User: The target is a Mor transcription activator domain-containing protein, possibly just one domain of it: MRYETLPFETLQLVLDEENYKKVLKFCAGYAITFPKGKIIPELIMDSYKKMRKVGMSKPSTVAKLAEEFGKSKRWIYQILKENGL

The starting nanobody is: QVQLQESGGGLEQPGGSLRLSCATSGVTSNIIATGWYRQAPGKQRELVATFFNDGTTSYADFVEGRFTISRDNAKNTVYLQMNGLRPEDTAVYYCHALRLNKLTRTLREYWGQGTQVTVSS

Where do they meet?

Reply: The site is mostly helical, with target T10, L13 and V14 at one end of the chain and a stretch from L43 to F69 that includes a loop at G55 and M56. The nanobody uses mainly CDR2 and CDR3, and its numbering here is sequential. Each mutation's effect is inferred from how a predicted complex scores, so structures and outcomes alike are computed, not measured. Every design is built on and compared with the best so far, the incumbent.

User: What does T to K at position 104 do?

Reply: It scores below the incumbent. Both side chains at this CDR3 position rest against target V14, so lysine may bring charge to a nonpolar spot without finding a partner.

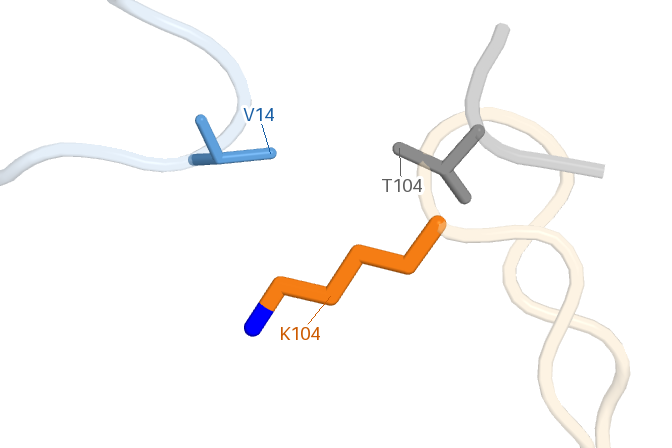
T to K at position 104 beside target V14, with the old side chain gray, the new one orange and target residues blue. The close-ups each come from a single predicted structure, whose polar contacts are dashed; the text counts only contacts that most of the models share.

User: And L to A at position 103?

Reply: This design also scores below. The CDR3 leucine lies against target L6, T10 and L13, a patch alanine seems too short to reach. Binder S58 also loses its hydrogen bond to the target's G55 backbone.

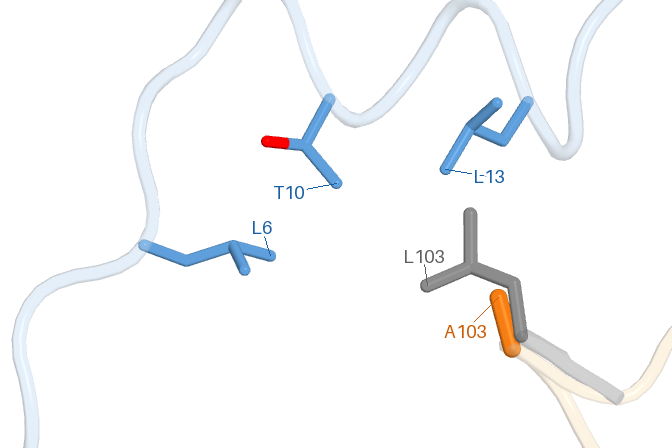
L to A at position 103, with target L6, T10 and L13.

User: What about R to H at position 105?

Reply: It scores above and becomes the incumbent. Histidine keeps this CDR3 position's contact with target F69 and adds a hydrogen bond to E68. A compact polar ring plausibly suits neighbouring aromatic and acidic residues.

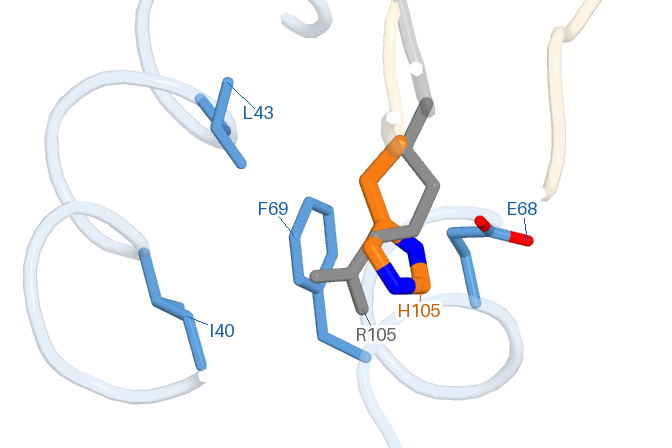
R to H at position 105, with target I40, L43, E68 and F69.

User: How do L to F at position 107 and R to K at position 108 fare together?

Reply: The pair scores below the incumbent. In CDR3, L107 nestles against target S47, K50 and M51; phenylalanine keeps the backbone hydrogen bond to K50 but no longer packs against it. Neither residue at 108 holds a lasting contact. Binder L98 gains target M51 and E109 a salt bridge to target K53, while N53 loses its hydrogen bond to target K64. Neither mutation can be blamed alone.

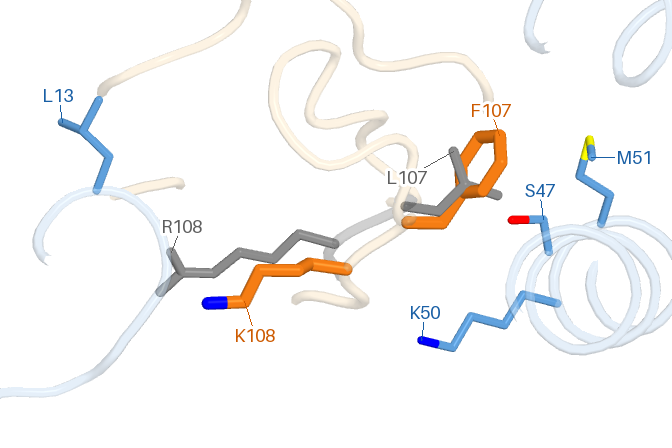
L to F at position 107 and R to K at position 108, with target L13, S47, K50 and M51.

User: L to I at position 100?

Reply: That scores below. Either CDR3 side chain touches target E68. Binder K102 gains a salt bridge to E68 while N53 loses its bond to target K64, so the contacts offer no clear explanation.

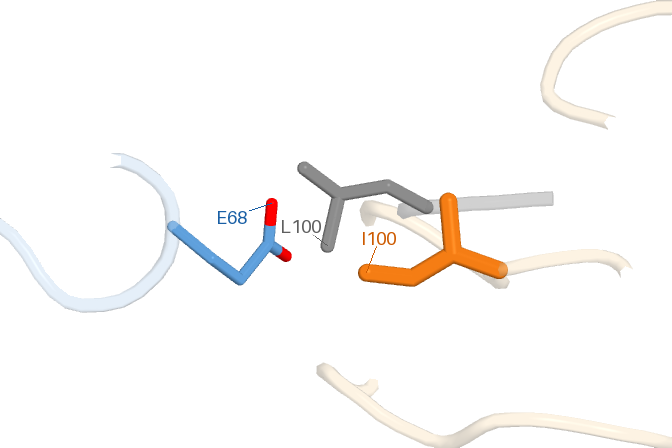
L to I at position 100, with target E68.

User: What happens with L to Y at position 98 and E to F at position 109?

Reply: The design scores far below, and the prediction finds no reliable placement for it. In the incumbent's CDR3, L98 sits against target K50 and V54, and E109 grazes K50 and K53. Two bulky rings may crowd this area, but their effects cannot be separated.

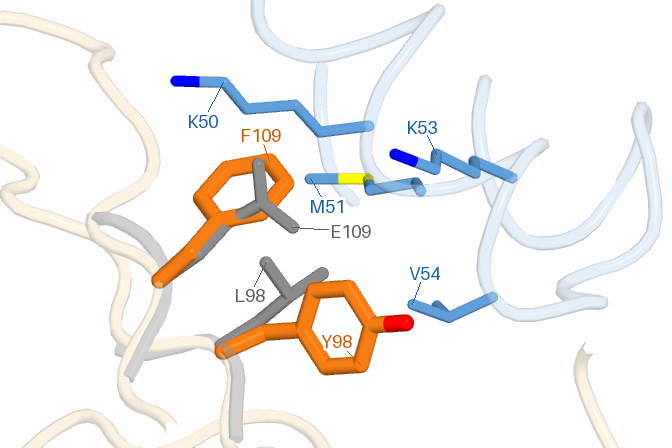
L to Y at position 98 and E to F at position 109, overlaid on the earlier pose, with target K50, M51, K53 and V54.

User: And N to D at position 53 with S to H at position 58?

Reply: Together they score above, and both CDR2 mutations carry forward. Aspartate turns a hydrogen bond with target K64 into a salt bridge. Histidine stays against target G55 but gives up serine's backbone hydrogen bond. The charge pairing is an attractive explanation, though no design isolates it.

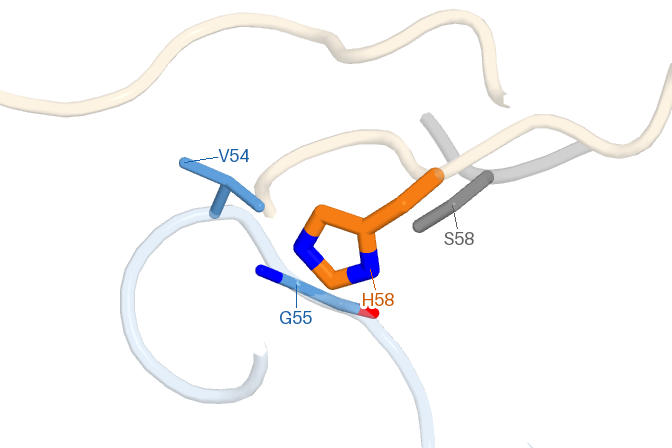
S to H at position 58, with target V54 and G55.

User: What does L to W at position 100 do?

Reply: It scores above, giving a new incumbent. Where leucine meets only target E68, tryptophan spans S47, M51, L65, E68 and F69, apparently filling a largely nonpolar hollow. Binder I32 also reaches target K64, and K102 settles against E68 with a salt bridge.

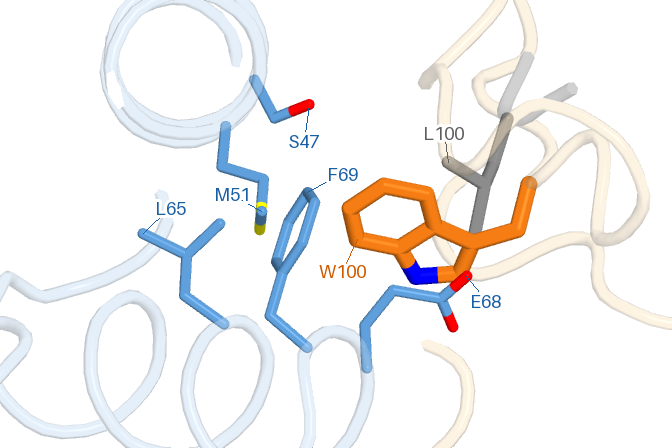
L to W at position 100, with target S47, M51, L65, E68 and F69.

User: How about W to L at position 100 with H to L at position 105?

Reply: This combination scores below. Position 100 shrinks back to touching target E68 alone, and binder K102 lets go of E68. L105 keeps target F69 but cannot make histidine's hydrogen bond. Losing tryptophan could be enough, so the cost at 105 is uncertain.

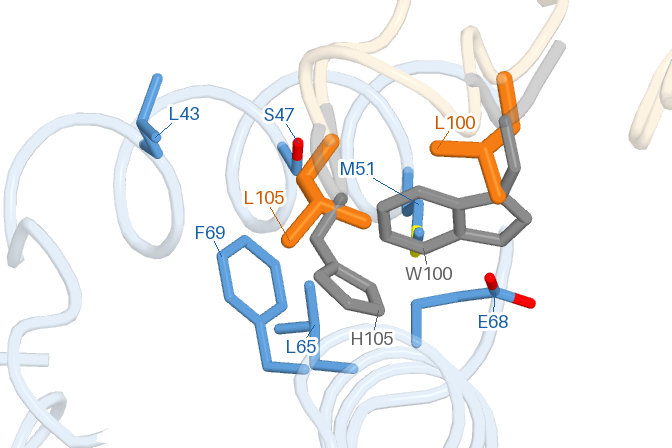
W to L at position 100 and H to L at position 105, with target L43, S47, M51, L65, E68 and F69.

User: R to G at position 108?

Reply: It scores about level, and the incumbent stays. Neither residue engages the target consistently, which suggests this side chain is dispensable at the interface.

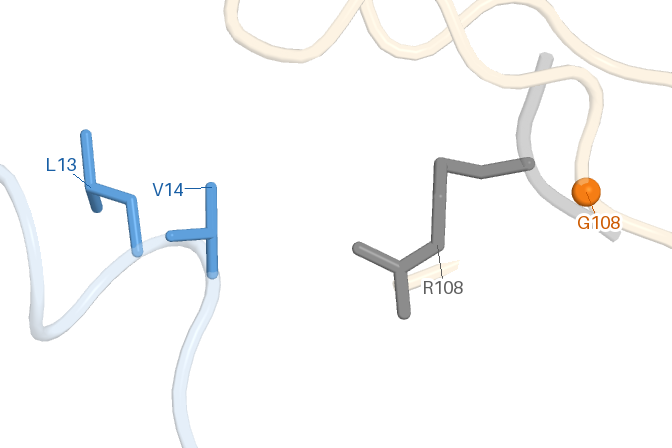
R to G at position 108, with target L13 and V14.

User: And L to V at position 107?

Reply: Valine scores below. It retains target S47 and K50, including the backbone hydrogen bond, but loses M51. Leucine's extra reach probably matters.

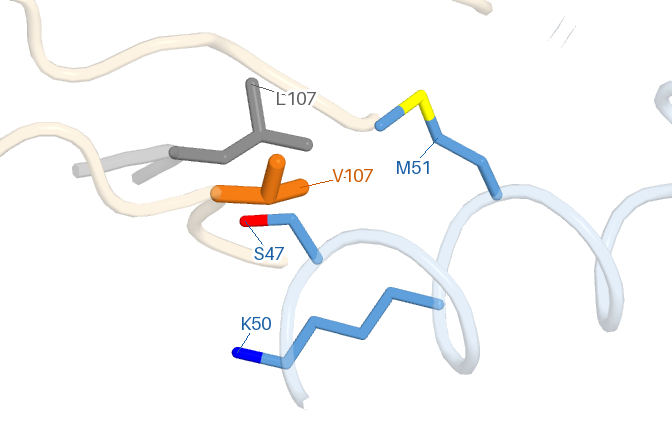
L to V at position 107, with target S47, K50 and M51.

User: What about N to D at position 101?

Reply: The score is essentially unchanged, so N101 remains. This CDR3 asparagine only brushes target V14 and E68, and aspartate makes no lasting contact, so little seems to be at stake.

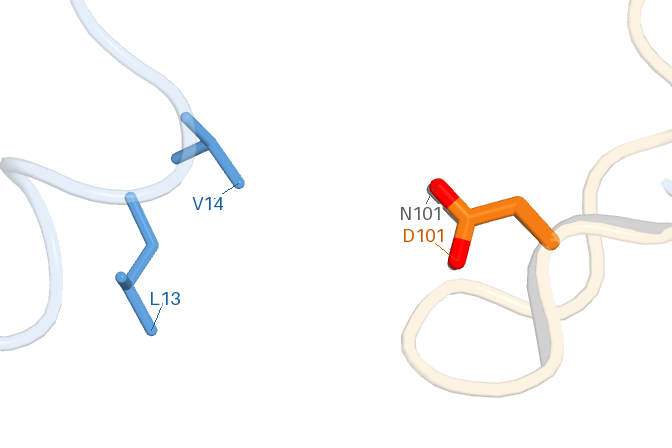
N to D at position 101, with target L13 and V14.

User: How does W to L at position 100 fare with T to R at position 106?

Reply: It scores below the incumbent. Arginine leans on target L43, which the CDR3 threonine only skims, and binder H105 adds packing on E68. But position 100 again keeps only E68, while binder I32 and K102 lose packing on target K64 and E68 respectively. Whatever arginine contributes does not appear to replace tryptophan.

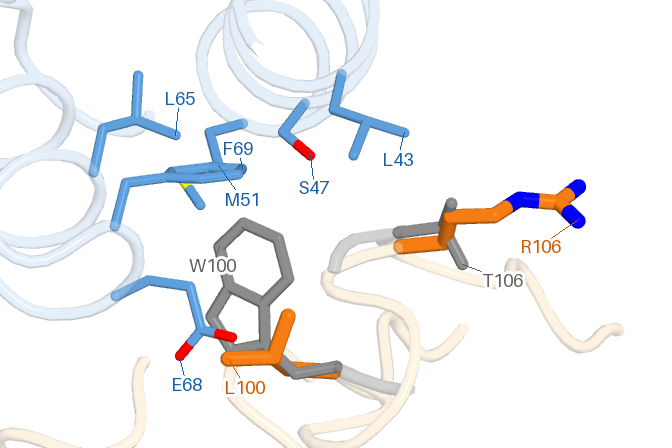
W to L at position 100 and T to R at position 106, with target L43, S47, M51, L65, E68 and F69.

User: And W to Y at position 100 with L to M at position 107?

Reply: These score below too. Methionine preserves leucine's contacts. Tyrosine touches target E68 and F69 and hydrogen-bonds to the E68 backbone, but misses S47, M51 and L65. Binder K102 and H105 also lose their bonds to E68. The smaller ring is the likelier cause, though it is not tested alone.

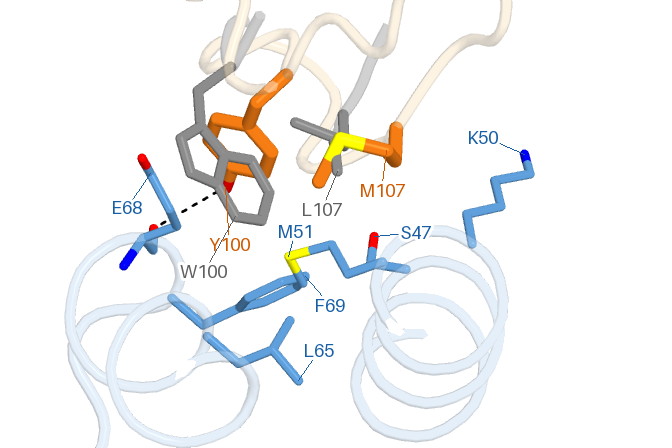
W to Y at position 100 and L to M at position 107, with target S47, K50, M51, L65, E68 and F69.

User: E to A at position 109?

Reply: Alanine scores below. Glutamate lies against target K50, and the mutation removes that contact along with a negative charge near the target's lysines.

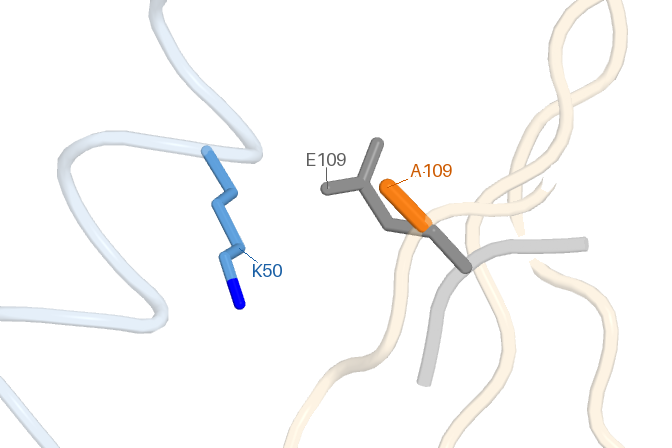
E to A at position 109, with target K50.

User: What does T to E at position 50 do?

Reply: It scores far below the incumbent. This CDR2 threonine presses against target V54 and hydrogen-bonds to its backbone, whereas glutamate hardly makes contact. A longer, charged side chain probably fits badly beside valine and exposed backbone.

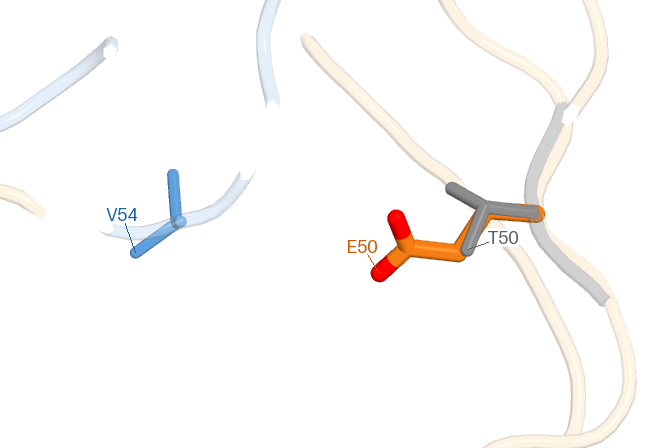
T to E at position 50, with the old binder overlaid on the new pose and target V54 drawn.

User: And F to Y at position 52?

Reply: The two score about the same, and F52 is kept. In CDR2, phenylalanine covers target V54, G55 and M56. Tyrosine packs only against M56 but hydrogen-bonds to the backbone of all three, seemingly an even trade.

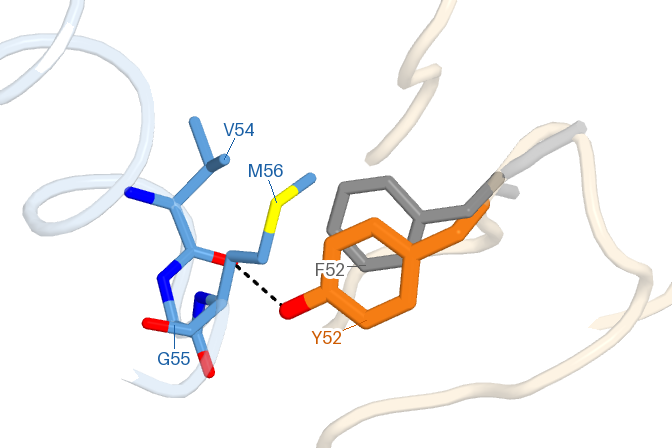
F to Y at position 52, with target V54, G55 and M56.

User: What about E to Q at position 109?

Reply: Glutamine scores below, and it loses the contact with target K50. Since it is close to glutamate in size, this result and alanine's together suggest that the charge matters.

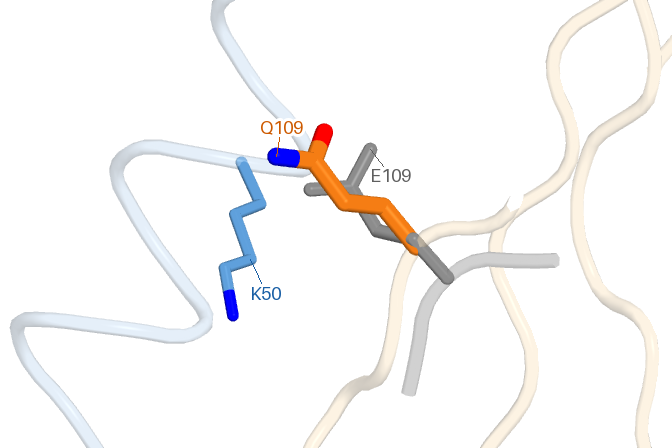
E to Q at position 109, with target K50.

User: Which design is best overall?

Reply: The one carrying D53, H58, W100 and H105. It scores far above the start, with a confidently predicted interface: QVQLQESGGGLEQPGGSLRLSCATSGVTSNIIATGWYRQAPGKQRELVATFFDDGTTHYADFVEGRFTISRDNAKNTVYLQMNGLRPEDTAVYYCHALRWNKLTHTLREYWGQGTQVTVSS

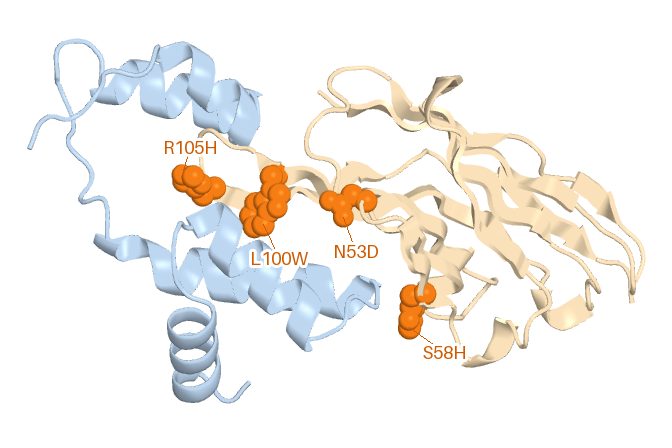
The final complex, with the target pale blue, the binder pale orange and side chains that differ from the start as orange spheres.

User: What does this target want from a binder?

Reply: In CDR3, the predictions favor tryptophan at 100 to cover target M51, L65 and F69, and histidine at 105 beside target E68 and F69. They favor leucines at 103 and 107 for nonpolar reach, threonine over lysine at 104, and an acid at 109 near target K50.

In CDR2, they favor a small hydrogen-bonding threonine at 50 and either phenylalanine or tyrosine at 52, against target V54 to M56. Aspartate at 53, facing target K64, is favored together with histidine at 58.

Positions 101 and 108 tolerate the substitutions tried. The changes to avoid are smaller side chains at 100, 103 or 107, a neutral residue at 109 and, above all, glutamate at 50 or paired aromatics at 98 and 109.